Engineer: The target is a NinB family protein from Weeksellaceae: MKAIEIETRIENGNFRQNKDLIKEAVKQFEGKEIKLVFKRKYKQRSNNENSFYWGVWIPILQRAISDSWGELKSAAEIHDILKLNCNYEEKINEDTGQFIRIPRSTTGLNTYEWEFEFKQKIRQFALDFLNITLPEPDEQLKIDL

The starting minibinder is: DEEIERIRRRFYRNIIRRLRRHFGPNMSEEDLMRMVRQDPRLRRQYYLHYLIFLFEIYRLLNQ

In silico complex, binder last:
Amino acid sequence: MKAIEIETRIENGNFRQNKDLIKEAVKQFEGKEIKLVFKRKYKQRSNNENSFYWGVWIPILQRAISDSWGELKSAAEIHDILKLNCNYEEKINEDTGQFIRIPRSTTGLNTYEWEFEFKQKIRQFALDFLNITLPEPDEQLKIDL
Amino acid sequence: DEEIERIRRRFYRNIIRRLRRHFGPNMSEEDLMRMVRQDPRLRRQYYLHYLIFLFEIYRLLNQ
């Protein structure tokens, strides 16, 4: 049985939207143990947030990381490298006891996770390891008129 | 396996090459690595190359 996600609004301690869907989900899981997860719903990322990351940050990081390695990496490869520092899981190899990092997809991140977790870790990475202060959208857009 | 070892050797060569470019071609690998362990700035450069190594391993395992 697959996971079911339902969006709603809570007011005065009650679910106010999609009550019928919530009731149907309860029926589908009748008699079963479940994990109930409450998450804040944040605005989805806009195309502008994606465009600035891929159009401004990535080329800057691409140049710096490729120069350090001595081999040009593509934009997609740079994104994966950043995830290995900024948005990853650790798994243990039970045979060796060594930890392995696996990049996590960023397409499911909401605006808070993207702006205040992922991008903030990238800012710190750029400063600490590349000695780069990444530009911000307001700084870039106000320069060229 | 054999591909993983090639990637590990490239990682090691890239780090040593960068350190020799900075400190001179005649520094031994042992001395260069000792300097990396003692200098936070060099450790950060080592970490950057290590991330690229992790990416190369991940890409190999997911081809």
């Amino acid at each position: 049985m697959k996971a079911i996600e339902i969006e709603t609004r809570i007011e005065n301690g009650n679910f106010r939207q999609n009550k019928d869907l919530i009731k149907e989900a309860v029926k589908q899981f009748e008699g079963k143990e479940i994990k109930l997860v409450f998450k804040r719903k944040y605005k989805q990322r806009s195309n502008n947030e994606n465009s600035f990351y891929w159009g401004v940050w990535i080329p800057i990081l691409q140049r710096a990381i490729s120069d350090s390695w001595g081999e040009l990496k593509s934009a997609a490869e740079i994104h994966d490298i950043l995830k290995l520092n900024c948005n990853y899981e650790e798994k243990i190899n039970e045979d060796t006891g060594q930890f392995i990092r696996i990049p996590r997809s960023t397409t499911g991140l909401n605006t808070y996770e993207w702006e205040f977790e992922f991008k903030q870790k990238i800012r710190q990475f750029a400063l600490d390891f590349l000695n780069i202060t990444l530009p911000e959208p307001d700084e870039q857009l106000k320069i060229d008129l | 396996d054999e591909e993983i070892e090639r990637i590990r050797r490239r990682f090691y060569r890239n780090i040593i090459r960068r350190l020799r470019r900075h400190f001179g071609p005649n520094m031994s690998e042992e001395d260069l690595m000792r300097m990396v362990r003692q200098d936070p700035r060099l450790r950060r450069q080592y970490y950057l190359h290590y991330l690229i190594f992790l990416f190369e391993i991940y890409r190999l395992l997911n081809q």

Analyst: All structures and binding changes here are computed predictions, not measurements.

Engineer: Binder I52 packs against target I65 and W69. What does I52→V do to binding strength?

Analyst: Predicted strength is about the same, so the start remains the current lead. Valine loses I65 but keeps W69, which apparently suffices.

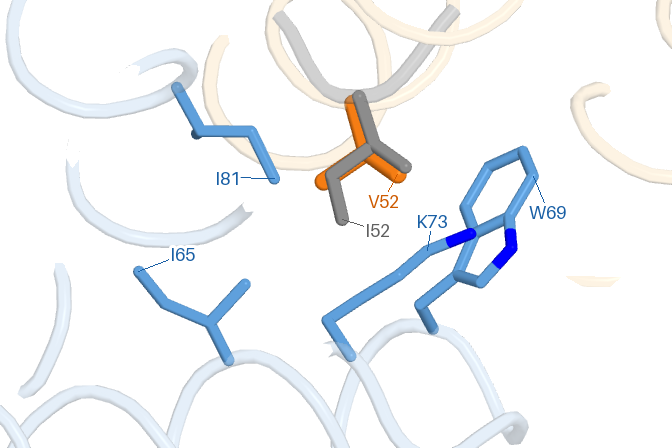
I52→V beside target I65 and W69, with the old side chain gray, the new one orange and target residues blue. In every panel, a dashed line is a polar contact in that particular model; the text follows the consensus of the predictions, so the two can differ.

Engineer: Binder L48 touches target F125 and L130, and binder L51 touches target I81, L84, N85 and F125. Up, down or flat after L48→F/L51→Q?

Analyst: Down, by prediction, with no reliable pose. Added bulk or polarity may suit this hydrophobic patch poorly.

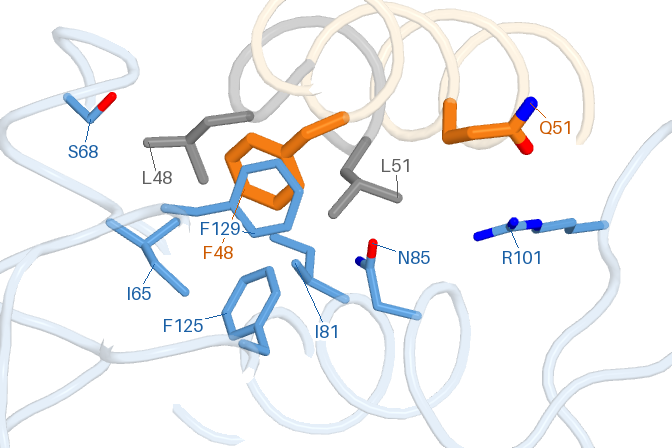
L48→F/L51→Q near target I81, N85 and F125.

Engineer: Binder R59 forms a salt bridge with target E77, close to target K73. Does binding drop with L48→K/R59→I?

Analyst: Yes, predicted binding drops sharply. The pose is uncertain, but burying a charge and removing a salt bridge could both hurt.

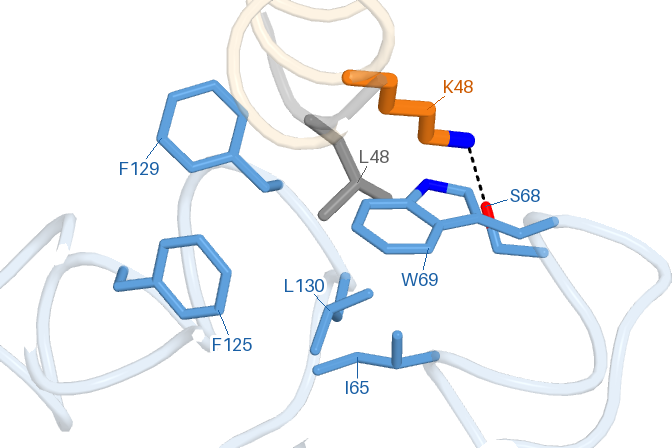
L48→K near target F125 and L130.

Engineer: How would L48→N/I52→Y, replacing the residues against target F125, L130, I65 and W69, change engagement?

Analyst: It greatly weakens modelled engagement. No dependable placement emerges; asparagine may be too polar, or tyrosine too large.

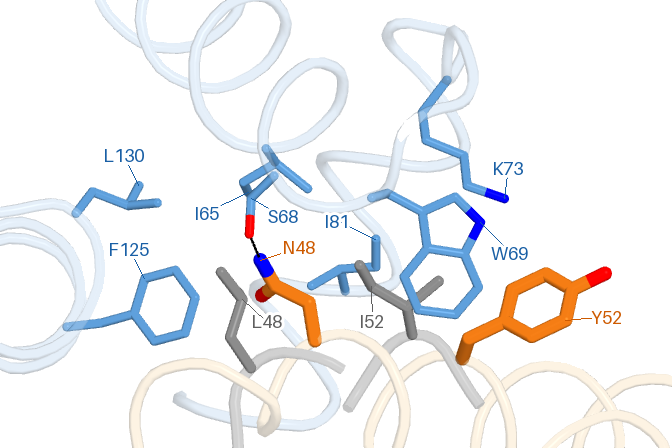
L48→N/I52→Y near target I65, W69 and F125.

Engineer: Binder Q45 only grazes target F129, while binder L51 sits against target L84 and its neighbors. Rate Q45→F/L51→F.

Analyst: Harmful, the prediction says. The new contacts are unresolved, though either ring might crowd the interface.

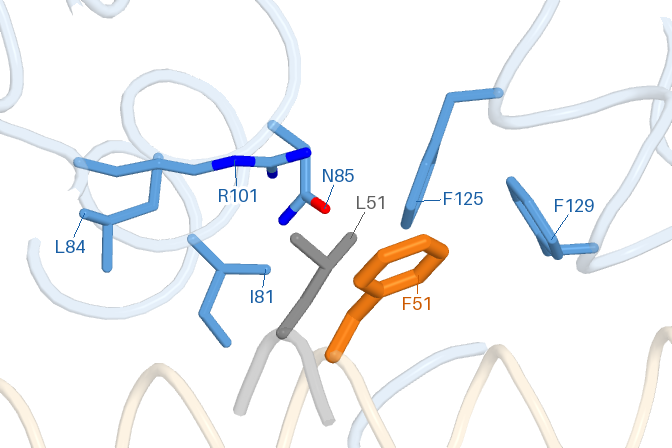
L51→F near target L84, N85 and F125.

Engineer: Binder R18 brushes target S68. Binder Y47 hydrogen-bonds to target N85 and R101 and rests on F129. What is the impact of R18→G/Y47→M?

Analyst: Predicted binding strength decreases, and the pose is unclear. Glycine may loosen the binder's first helix, and methionine lacks tyrosine's hydroxyl.

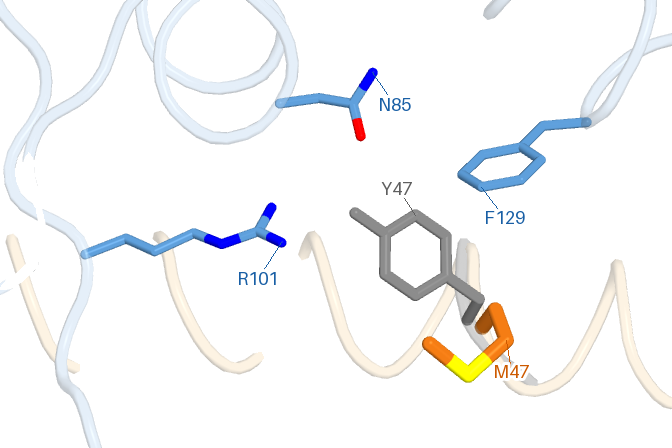
Y47→M near target N85, R101 and F129.

Engineer: Binder H49 hydrogen-bonds to the target's S68 backbone and touches W69. Up, down or flat after H49→T/L51→W?

Analyst: Far down, as computed. Without a trustworthy pose, I can only suspect that threonine falls short of that backbone or tryptophan overfills leucine's space.

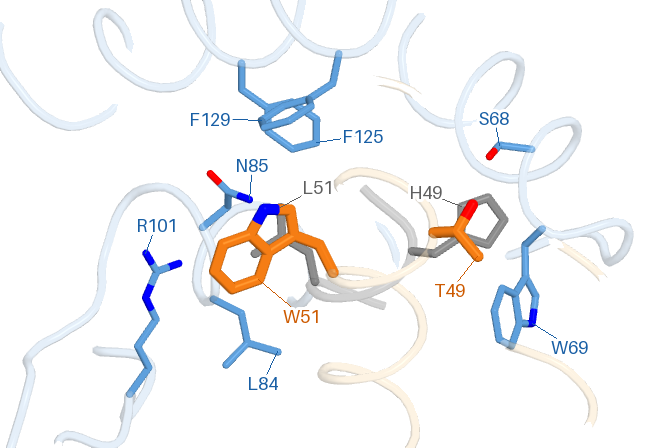
H49→T/L51→W near target S68, W69, L84 and F125.

Engineer: Binder R44 hydrogen-bonds to the target's D128 backbone and, like binder Y47, touches target F129. Does binding drop with R44→K/Y47→E?

Analyst: No, it is predicted to hold about steady, and the current lead stays. Both new residues touch target F129, and lysine touches D128. The old hydrogen bonds disappear, as does binder L48's contact with target L130, so they seem dispensable in this combination.

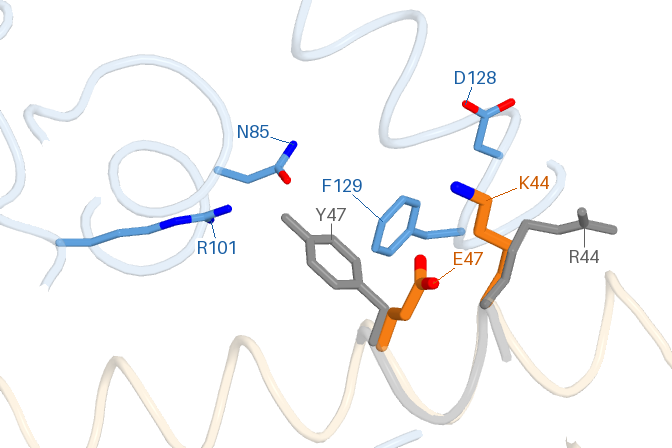
R44→K/Y47→E near target N85, R101, D128 and F129.

Engineer: Binder E56 forms a salt bridge with target K73. How would E56→V change engagement?

Analyst: It weakens predicted engagement severely. There is no convincing pose, but valine cannot pair with lysine, suggesting the negative charge matters.

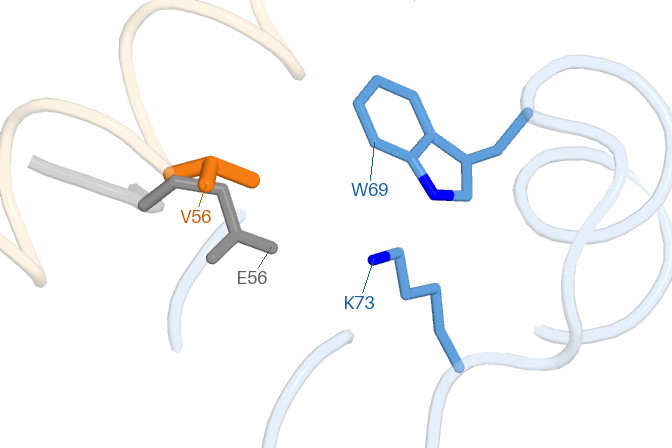
E56→V near target W69 and K73.

Engineer: Binder F55 lies against target E77, D80, I81 and L84. Rate F55→S/E56→D.

Analyst: Beneficial, by prediction, and this mutant becomes the current lead. Serine touches only target I81, while aspartate keeps the bridge to target K73 despite sitting near negative E77. Binder R59 gains a salt bridge with target D80 and no longer sits close to K73. Removing the ring may open this acidic patch to arginine, though neither substitution is isolated.

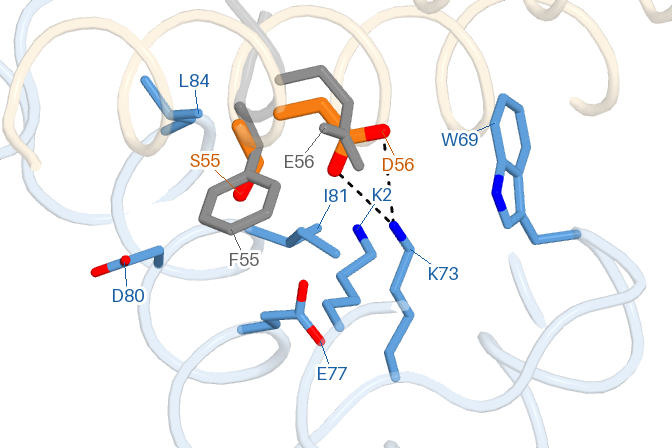
F55→S/E56→D near target K73, E77, D80 and I81.

Engineer: Binder R44 now rests on target F129, and binder L51 on target L84, N85 and F125. What is the impact of R44→K/L51→P?

Analyst: Computed binding strength decreases steeply. The contacts are uncertain, but proline probably disrupts the binder's third helix, which carries most of the interface.

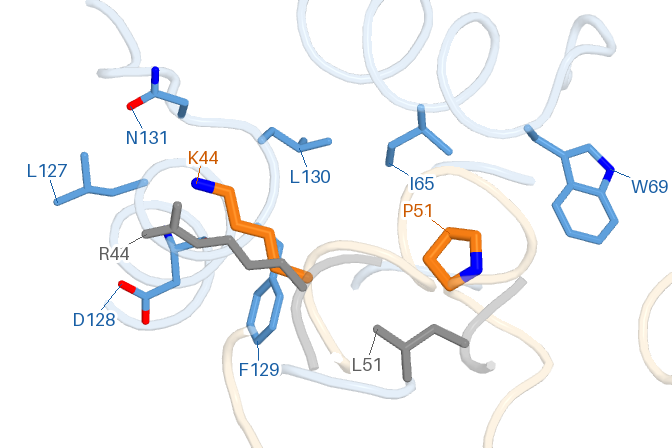
R44→K/L51→P laid onto the earlier design's pose, with target W69, D128, F129 and L130.

Engineer: Binder H49 still meets target S68 and W69. Up, down or flat after H49→D/L51→S?

Analyst: Far down in the prediction, with no settled pose. Serine likely gives up hydrophobic packing, and aspartate cannot donate histidine's hydrogen bond.

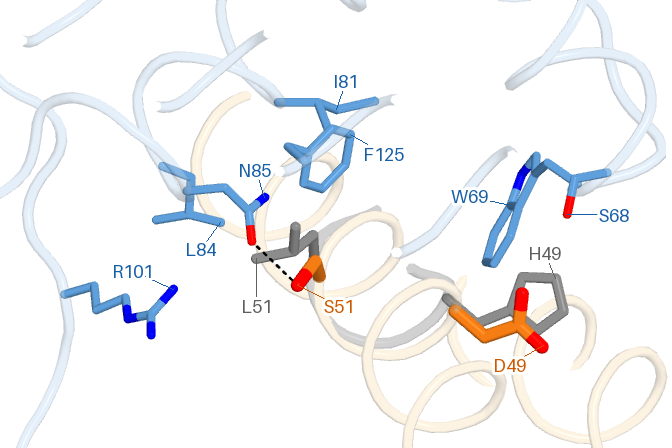
H49→D/L51→S near target S68, W69, L84 and F125.

Engineer: Binder F23, in the first helix, has no lasting target contact. Does binding drop with F23→V?

Analyst: No, predicted binding climbs substantially, making this the current lead. Valine has no lasting contact either, so contacts don't explain the gain. The binder's own packing might be involved.

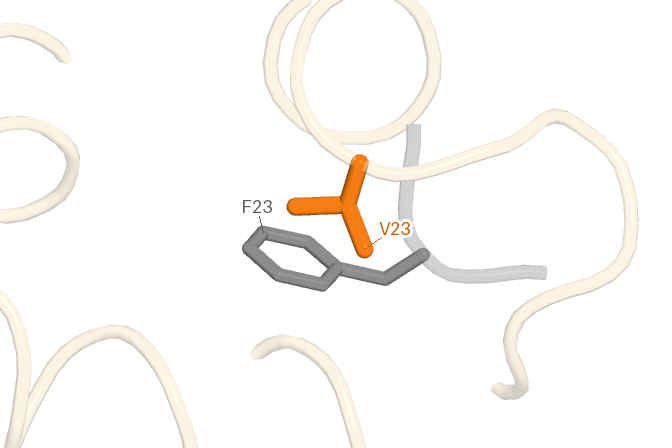
F23→V with the old binder laid onto the new pose and no target residue close enough to draw.

Engineer: Binder Y47 retains its hydrogen bonds to target N85 and R101. How would Y47→D change engagement?

Analyst: It greatly weakens modelled engagement. Aspartate touches target F129 but loses those bonds, while binder R18 and R44 leave target S68 and F129, respectively. Glutamate is tolerated alongside R44→K in the starting design, so shorter reach or the different background may matter more than charge.

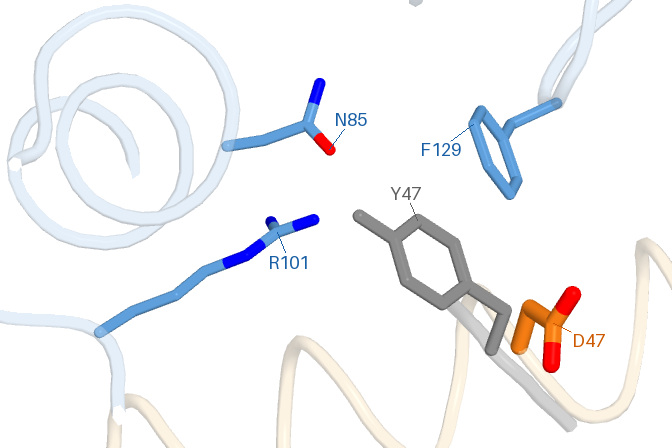
Y47→D near target N85, R101 and F129.

Engineer: Rate L51→M, replacing the leucine against target L84, N85 and F125.

Analyst: Most likely harmful, as modelled. Methionine keeps target L84 and N85 but loses F125, suggesting that leucine's branched shape matters beyond its hydrophobicity.

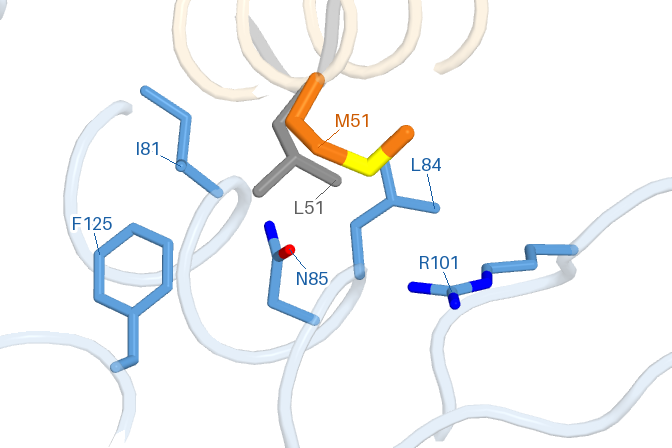
L51→M near target L84, N85 and F125.

Engineer: Binder R18 leans on target S68 in the current lead. What is the impact of R18→L/L51→F?

Analyst: Predicted strength decreases sharply. The new leucine only skims target S68, and phenylalanine trades target L84 and F125 for R101 and F129. Binder Q45 gains a hydrogen bond to the target's F129 backbone, but binder Y47 loses its contacts. The ring may be displacing that tyrosine.

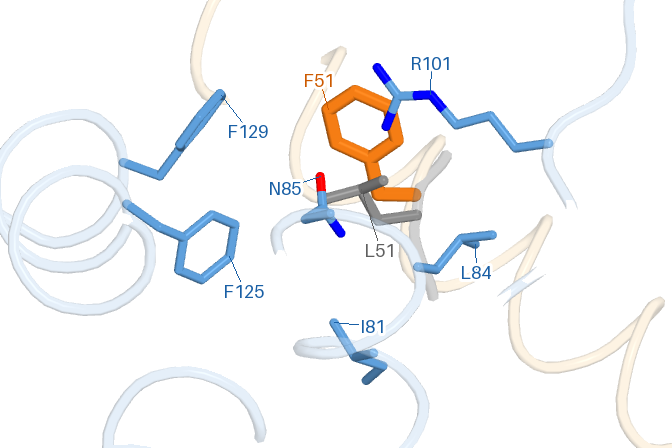
L51→F near target N85, R101, F125 and F129.

Engineer: Neither I15 nor L61 of the binder consistently touches the target. Up, down or flat after I15→L/L61→R?

Analyst: Up, by prediction, and this becomes the current lead. Neither new residue makes a consistent contact, but binder N14 gains a hydrogen bond to target E71, and binder L48 gains packing against target L130. The effect looks indirect and could come from either substitution.

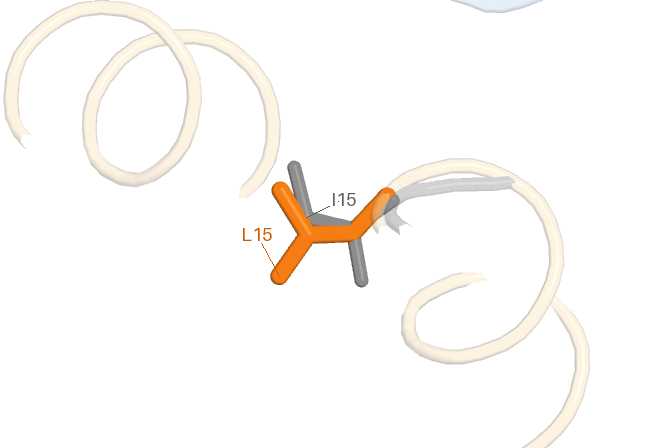
I15→L, with no target residue close enough to draw.

Engineer: Binder R44 touches target F129, and binder R59 lies against target E77 while bridging to D80. Does binding drop with R44→M/R59→W?

Analyst: Yes, predicted binding drops. Methionine keeps target F129, while tryptophan meets target A76 and E77 and hydrogen-bonds to D80. Losing the salt bridge may be the cost, though binder L48 also loses target L130.

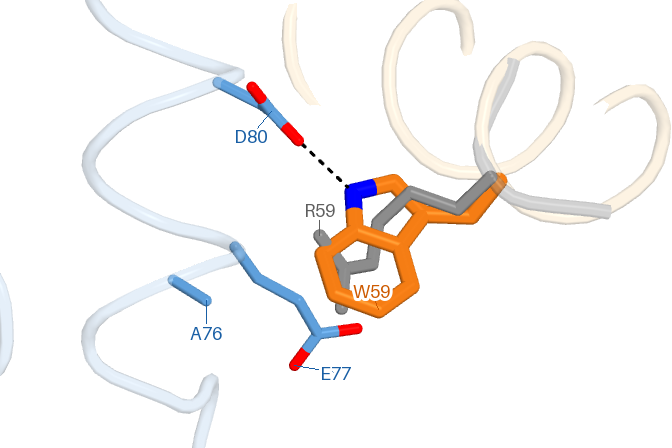
R59→W near target A76, E77 and D80.

Engineer: Which design is best overall?

Analyst: The one carrying I15→L/F23→V/F55→S/E56→D/L61→R, which is predicted to bind far better than the start and has a confidently modelled interface: DEEIERIRRRFYRNLIRRLRRHVGPNMSEEDLMRMVRQDPRLRRQYYLHYLIFLSDIYRLRNQ

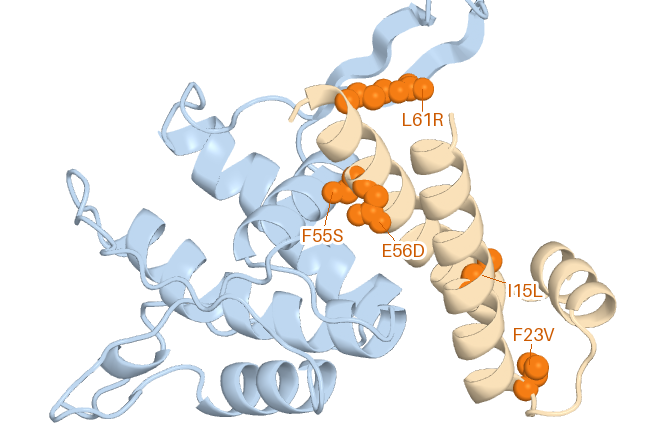
The final complex, with the target pale blue, the binder pale orange and side chains that differ from the start as orange spheres.

Engineer: What does this target want from a binder?

Analyst: The predictions favor a helix with medium-sized aliphatic side chains at its center: binder L48 against target F125 and L130, binder L51 against target L84, N85 and F125, and isoleucine or valine at 52 against target W69. Around them, binder Y47 hydrogen-bonds to target N85 and R101, and binder H49 to the target's S68 backbone.

They also favor an acid at binder 56 for target K73 and arginine at 59 for target D80, with a small serine at 55 doing well alongside aspartate at 56. The binder's first helix adds R10 and R13 for target E71, and R21 for target D67. Away from the interface, binder V23 and the L15/R61 pair improve predicted binding.

The predictions argue against removing the charge at binder 56, placing aspartate at 47 or replacing L51. Polar or bulky residues at 48 and loss of R59 also look unfavorable, though that evidence comes only from paired substitutions.